The target is a PaaI family thioesterase from the Bacteroidota/Chlorobiota group.

Target sequence: MNKTVEFFKAQIGKEITQSPSPVGMWLRPVLLNVEEGSIKTEIMIRPEMTNPAGMLHGGMIALISDEIIGATIATLEMSDFYPSVNLYTDFLNGAKLGEKITVETIIIRKGKNIINTECKIYNSHQKLIAKSQSNNIKANSKK

Starting minibinder sequence: SDPVDGFFIFWLLLFLSPSVFAAQGYNLSEEEFEAAYEEAKETLYRALVEKDGLSPERARREADEFMEEQLEKFRERDRRN

In silico complex, binder last:
Amino acid sequence: MNKTVEFFKAQIGKEITQSPSPVGMWLRPVLLNVEEGSIKTEIMIRPEMTNPAGMLHGGMIALISDEIIGATIATLEMSDFYPSVNLYTDFLNGAKLGEKITVETIIIRKGKNIINTECKIYNSHQKLIAKSQSNNIKANSKK
Amino acid sequence: SDPVDGFFIFWLLLFLSPSVFAAQGYNLSEEEFEAAYEEAKETLYRALVEKDGLSPERARREADEFMEEQLEKFRERDRRN
């Protein structure tokens, strides 16, 4: 039984308002679903997240992806810390100020030293706006 | 500002170390930490009973054991010297 997933399931439907991750708290995600190796959240696009044209900033897409990927790795109940070493993002479409986006992650590969995760972001009409992949490497693995 | 809750402590124990947490500038009294830690245990307990159908006795034991394991892992993250 994955007790981390069970704890997070108790938070489904709630906005995350307390977190030791300041940027994670700042994003104000609403948890929609959680399973081992997979998370679904919803985020409202706020003015400070946009470029001058009122569209979700590409840098914000990267930040959101990295933050939710990190939470997804937590659901694996690993004993070690796995910091990110890269993030690869395809910017496919835009999202406007005031839209709710859906952020979905899935672990692609869980190795001893490397975890590979995919993150897909959809607009309020279920159109794919971005796709990211990240590798997270076990801390101190090269000692 | 906002009081630390069980979700905060659960997240802290899973991902951070005592030294990284201290660097973020949070000031928790022992009472605040203990209260939030107990809240996290209660949240897990209720999930185990209500969602997974464990007996209350087993759910309490497993919630306590899990949270103590996470606390120990948290403390160990800085003990490499």
């Amino acid at each position: 039984m994955n007790k981390t997933v069970e704890f997070f399931k108790a938070q489904i439907g709630k906005e995350i308002t307390q977190s030791p991750s300041p940027v994670g708290m700042w994003l104000r995600p609403v948890l929609l679903n959680v399973e081992e190796g997979s998370i679904k959240t919803e985020i409202m696009i706020r003015p400070e997240m946009t470029n001058p044209a009122g569209m979700l900033h590409g840098g914000m897409i990267a930040l959101i992806s990295d933050e939710i990927i990190g939470a997804t790795i937590a659901t694996l109940e690993m004993s070690d810390f796995y910091p990110s070493v890269n993030l690869y993002t395809d910017f496919l479409n835009g999202a406007k100020l005031g839209e709710k986006i859906t952020v979905e992650t899935i672990i692609i590969r869980k190795g001893k030293n490397i975890i590979n995760t995919e993150c897909k972001i959809y607009n309020s009409h279920q159109k794919l706006i971005a796709k990211s992949q990240s590798n997270n490497i076990k801390a101190n693995s090269k000692k | 500002s906002d009081p630390v809750d069980g979700f905060f402590i659960f997240w802290l124990l899973l991902f951070l170390s005592p030294s990284v947490f201290a660097a973020q500038g949070y000031n928790l009294s022992e009472e605040e930490f203990e209260a939030a830690y107990e809240e996290a245990k209660e949240t897990l307990y209720r999930a185990l009973v209500e969602k997974d159908g464990l007996s209350p006795e087993r759910a309490r034991r497993e919630a306590d054991e899990f949270m103590e394991e996470q606390l120990e892992k948290f403390r160990e993250r800085d003990r490499r010297n």

All structures and binding effects here are computed, and it would take experiments to confirm them.

For D2N with K73E in the binder, the verdict is that predicted binding holds about steady. Binder D2 only grazes target Q18, and binder K73 only grazes target S79, so there is little to lose. The mutant cannot be placed reliably, and the starting sequence remains the working design.

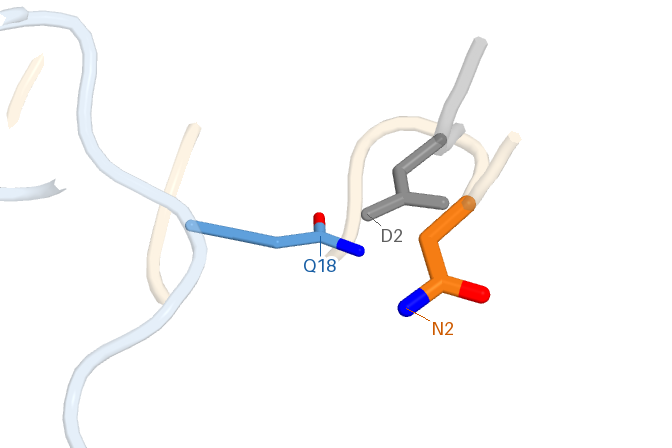
D2N near target Q18, with the old side chain in gray, the new one in orange and the target in blue. Dashes in these pictures mark polar contacts in a single prediction; the text follows the consensus of the predictions, so the two can differ.

The mutation K51N gets a call of improved predicted binding. The lysine on binder helix 3 just brushes target E6, whereas the asparagine hydrogen-bonds to it. A short amide apparently meets this glutamate better than a long, flexible cation does. K51N enters the working design.

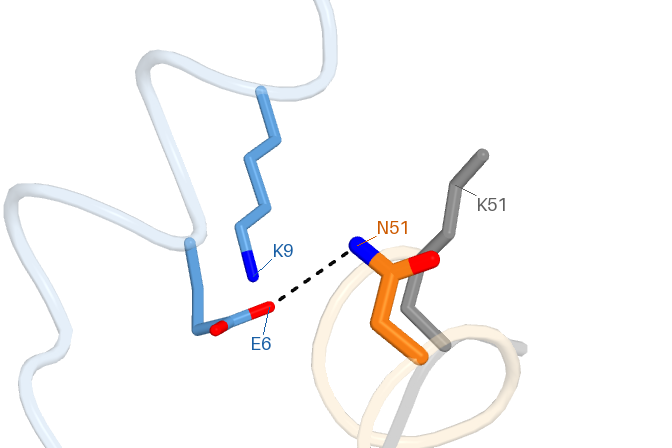
K51N with target E6 and K9.

D5Y with L54P is annotated as strongly reducing predicted affinity. Both sit in binder loops, D5 at the fringe of target Q18 and L54 against target M1. The mutant has no dependable pose. Proline could cost that packing or distort the loop, but the tyrosine may share the blame, and neither is kept.

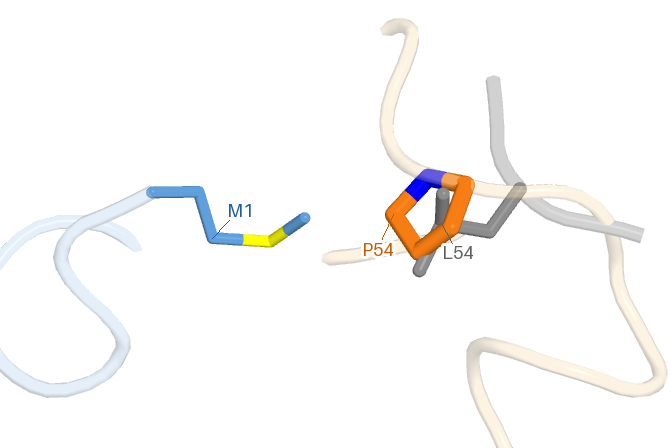
L54P, laid onto the earlier design's pose, with target M1.

The mutant carrying L16M and R80E is classed as affinity-enhancing in the prediction. Binder loop residue 16 rests on target P20 before and after, while residue 80 on helix 4 makes no lasting contact either way. A hydrogen bond from binder Q24 to the target P20 backbone, seen in the starting design, reappears. Flexible methionine may settle better around the proline, although its effect is not isolated. Both mutations are carried forward.

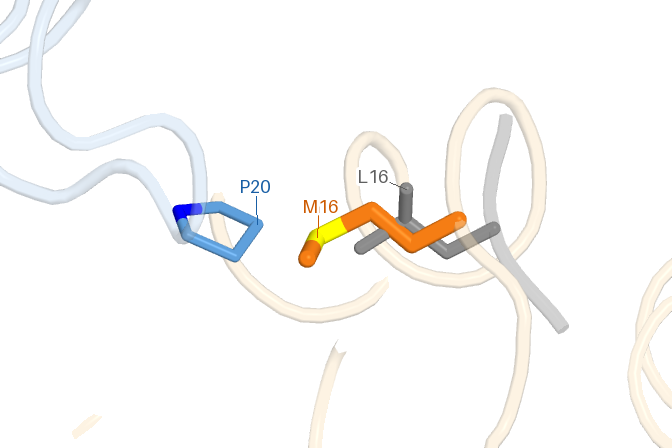
L16M with target P20.

When the F10V variant is assessed, its computed binding is weaker than that of the working design. F10, on binder helix 1, spans target T4, F7 and F8, and valine reaches only target F7. Binder F66 picks up target T4, but the binder's Q24 hydrogen bond goes, as do its A47 and L48 contacts with target E6 and K3, respectively. Valine seems too small for this aromatic patch, so F10 stays.

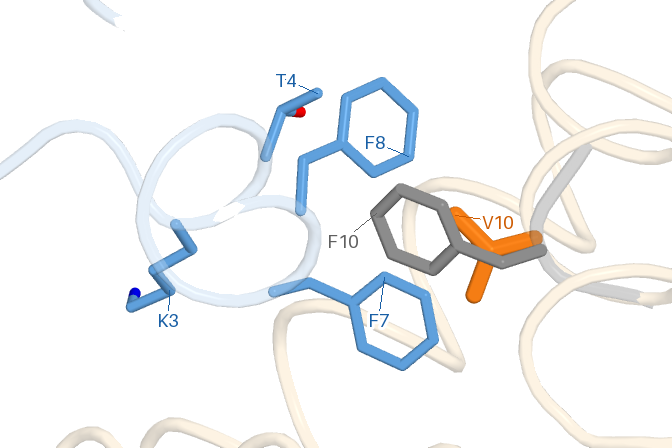
F10V with target K3, T4, F7 and F8.

For F8L with L44I, the verdict is much worse predicted binding. Binder F8 lies along the target loop at Q18, S19 and P20, and binder L44 sits against target K3 and F7. No trustworthy complex emerges. Losing the ring or adding a β-branch to helix 3 could each hurt, and both mutations are dropped.

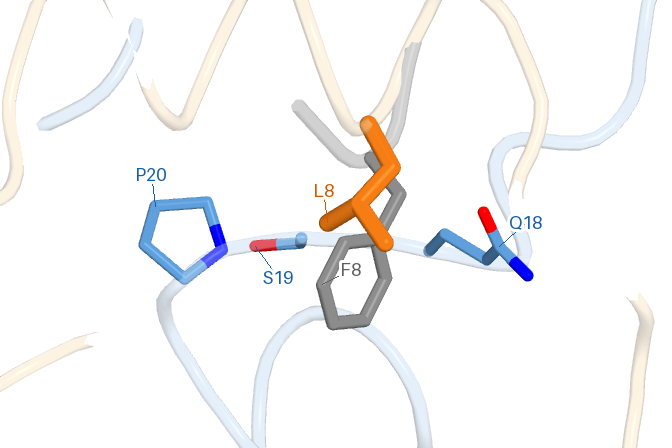
F8L with target Q18, S19 and P20.

With F10Y and L48I, the computed call is binding greatly weakened relative to the working design. The tyrosine keeps target T4 and F7 and adds hydrogen bonds to the side chain and backbone of T4, but leaves target F8. The isoleucine keeps target M1 and loses K3. The new hydrogen bonds apparently do not repay the lost packing, though the two mutations cannot be separated. Neither is kept.

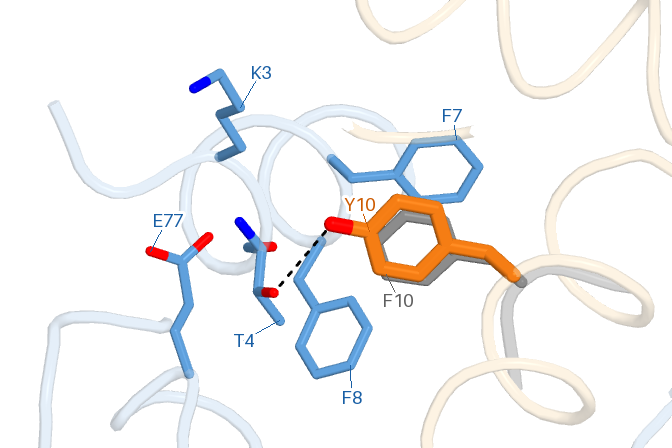
F10Y with target K3, T4, F7, F8 and E77.

A40G with L48D goes down as sharply affinity-reducing in the model. On binder helix 3, A40 touches target F7, and L48 covers target M1 and K3. The mutant's placement is uncertain, but glycine plausibly loosens the helix, while aspartate puts a charge where a hydrophobic side chain sat. The working design is unchanged.

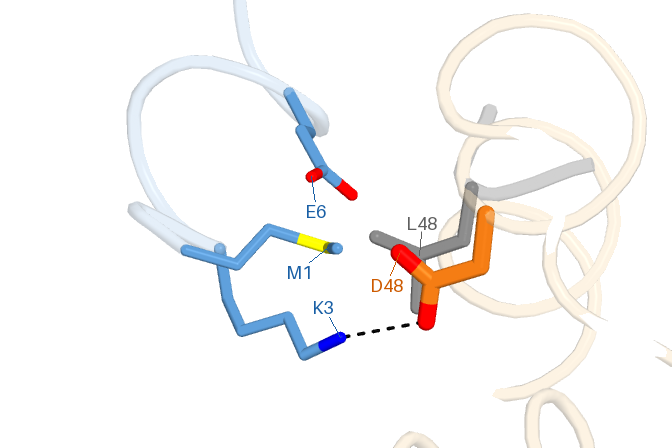
L48D with target M1, K3 and E6.

The F66Q mutant is classed as strongly reducing predicted affinity. F66, on binder helix 4, leans on target K3, and with glutamine there the binder finds no convincing pose. That contact seems modest for so large an effect, so the ring may also support the binder's own fold. F66 stays.

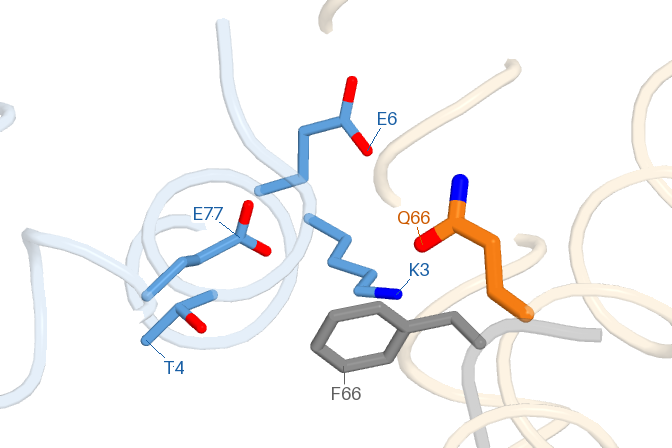
F66Q with target K3, T4, E6 and E77.

Next is the variant with D2E and F8Y, whose modelled binding is on par with that of the working design. Binder residue 2 keeps its backbone hydrogen bond to target Q18, and the tyrosine covers target Q18, S19 and P20 as phenylalanine does. Binder D5 gains a backbone hydrogen bond to target Q18, while binder Q24 loses its bond to target P20. Either ring seems to serve, and the pair is not adopted.

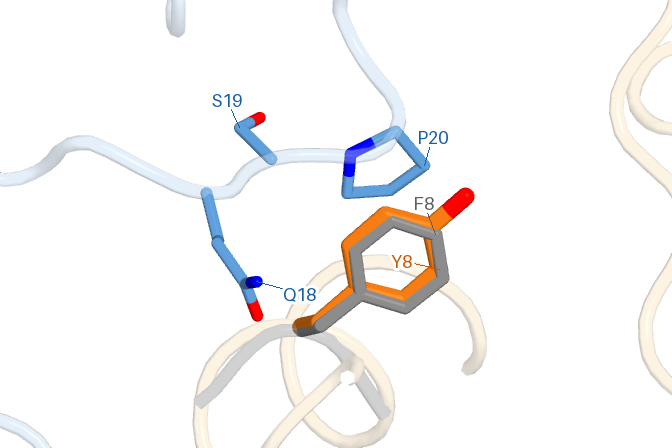
F8Y with target Q18, S19 and P20.

For F8M in the binder, the verdict is worse predicted binding. Methionine still touches target Q18 and S19 but lets go of P20, and a new contact between binder W11 and target A74 does not compensate. Aromatic faces stack well on proline, which may be why this position prefers a ring. The phenylalanine remains.

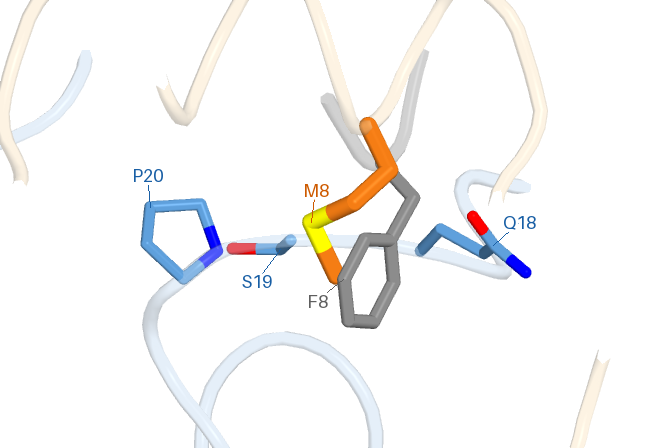
F8M with target Q18, S19 and P20.

The mutation F10W draws a call of greatly weakened predicted binding. Phenylalanine fits against target T4, F7 and F8, whereas the tryptophan mutant cannot be positioned with confidence and is discarded. Taken with valine, this suggests a snug site that the larger indole overfills.

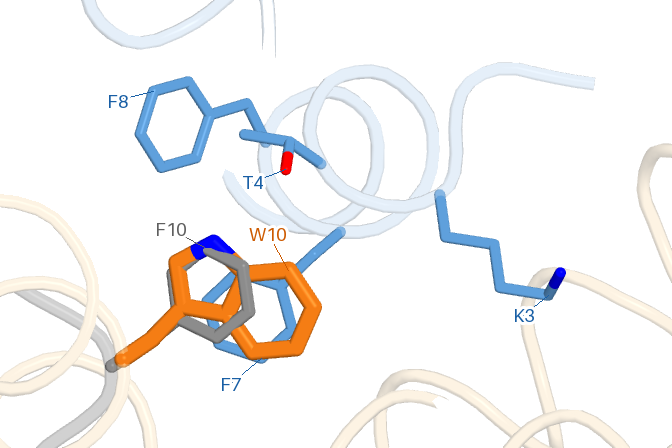
F10W with target K3, T4, F7 and F8.

W11Y with Q24L is annotated as enhancing predicted affinity. On binder helix 1, W11 contacts target F8, P20 and A71. The tyrosine instead lies against target P20 and S21 and hydrogen-bonds to target E67. On helix 2, the leucine keeps the glutamine's contact with target P22 but gives up its hydrogen bond to the P20 backbone, which binder Y26 now supplies. The backbone thus keeps a partner while P22 gains a nonpolar neighbor. Either mutation could drive the gain, and both are carried forward.

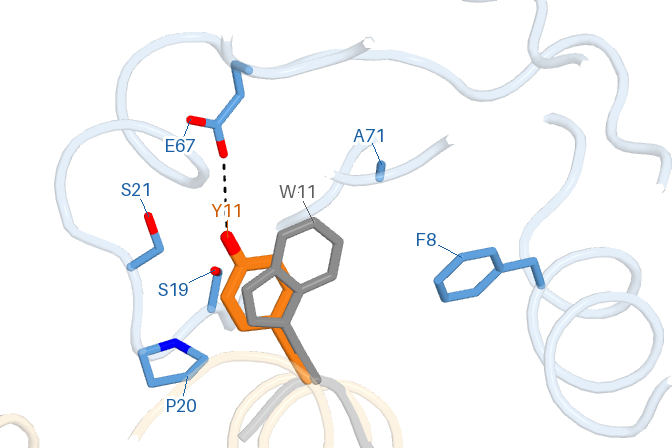
W11Y with target F8, S19, P20, S21, E67 and A71.

The F15T mutant is classed as affinity-enhancing in the prediction. F15 on binder helix 1 presses against target A71 and A74, while threonine only skims target A74 and F81. Around it, binder Y11 trades target S21 for F8 and A71, and binder L12 reaches target P20 as binder F21 leaves it. Removing the bulky ring probably lets the helix seat better. F15T joins the working design.

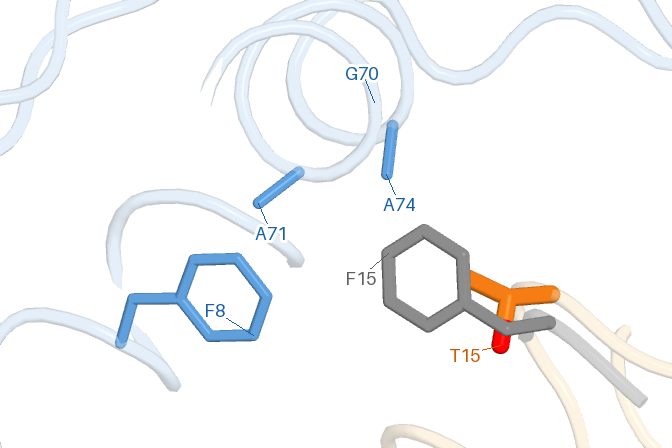
F15T with target F8, G70, A71 and A74.

When the variant with F10I and L44M is assessed, its expected binding is far weaker than that of the working design. Methionine preserves the leucine's contacts with target K3 and F7, but isoleucine, like valine, holds only target F7. Binder L14 shifts from target A74 to T4 and F8, binder F66 moves from target E77 to T4, and binder L54 loses target M1. The missing ring is the likelier cause, though it is not isolated here. Neither mutation is kept.

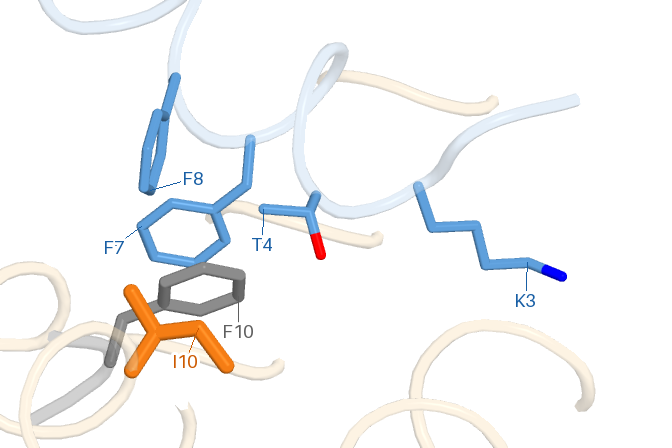
F10I with target K3, T4, F7 and F8.

For D5N with Y37F, the verdict is essentially steady predicted binding. The asparagine retains the aspartate's contact with target Q18 and adds a hydrogen bond, while residue 37 on binder helix 3 has no persistent target contact in either form. A bond at this loop may gain little over one to water. The pair is not adopted.

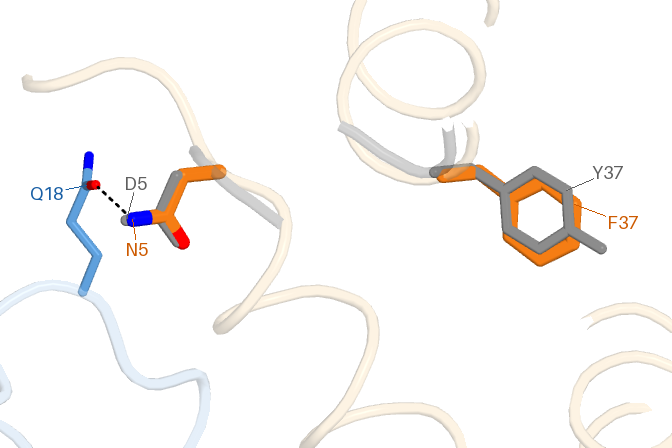
D5N and Y37F, with target Q18.

The best design overall carries W11Y, F15T, L16M, Q24L, K51N and R80E. It has a confidently modelled interface and is predicted to bind far better than the start.

Final sequence: SDPVDGFFIFYLLLTMSPSVFAALGYNLSEEEFEAAYEEAKETLYRALVENDGLSPERARREADEFMEEQLEKFRERDREN

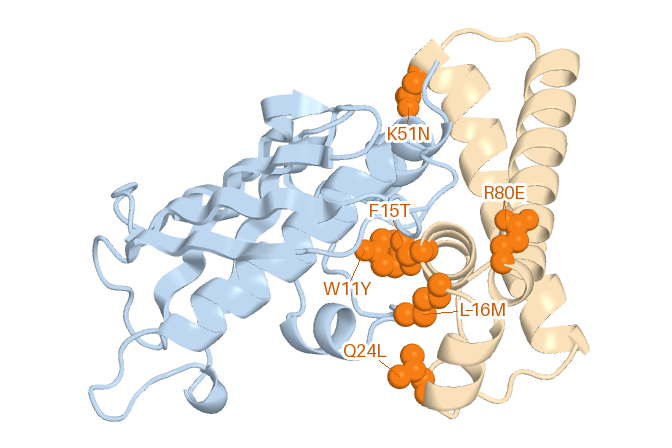
The whole final complex, with the target in pale blue, the binder in pale orange and side chains that differ from the start as orange spheres.

The predictions favor a binder that covers both the target's N-terminal helix and its loop around P20. Against the helix, they favor phenylalanine at binder positions 7 and 10, facing target F7 and F8, with every mutant that replaces F10 faring worse. Nonpolar binder residues A40, L44, L48, L54 and F66 extend that surface toward target M1 and K3. Binder N51 offers a short amide to target E6, and binder E62 forms a salt bridge with target K3.

Around the target's P20 and P22, the predictions favor an aromatic ring at binder position 8, along with the combination of Y11, M16 and L24, and a backbone partner such as Y26. A small threonine at binder position 15 does better than phenylalanine. The things to avoid are resizing position 10, removing the rings at 8 or 66, and giving up hydrophobic packing on the assumption that extra hydrogen bonds will pay for it.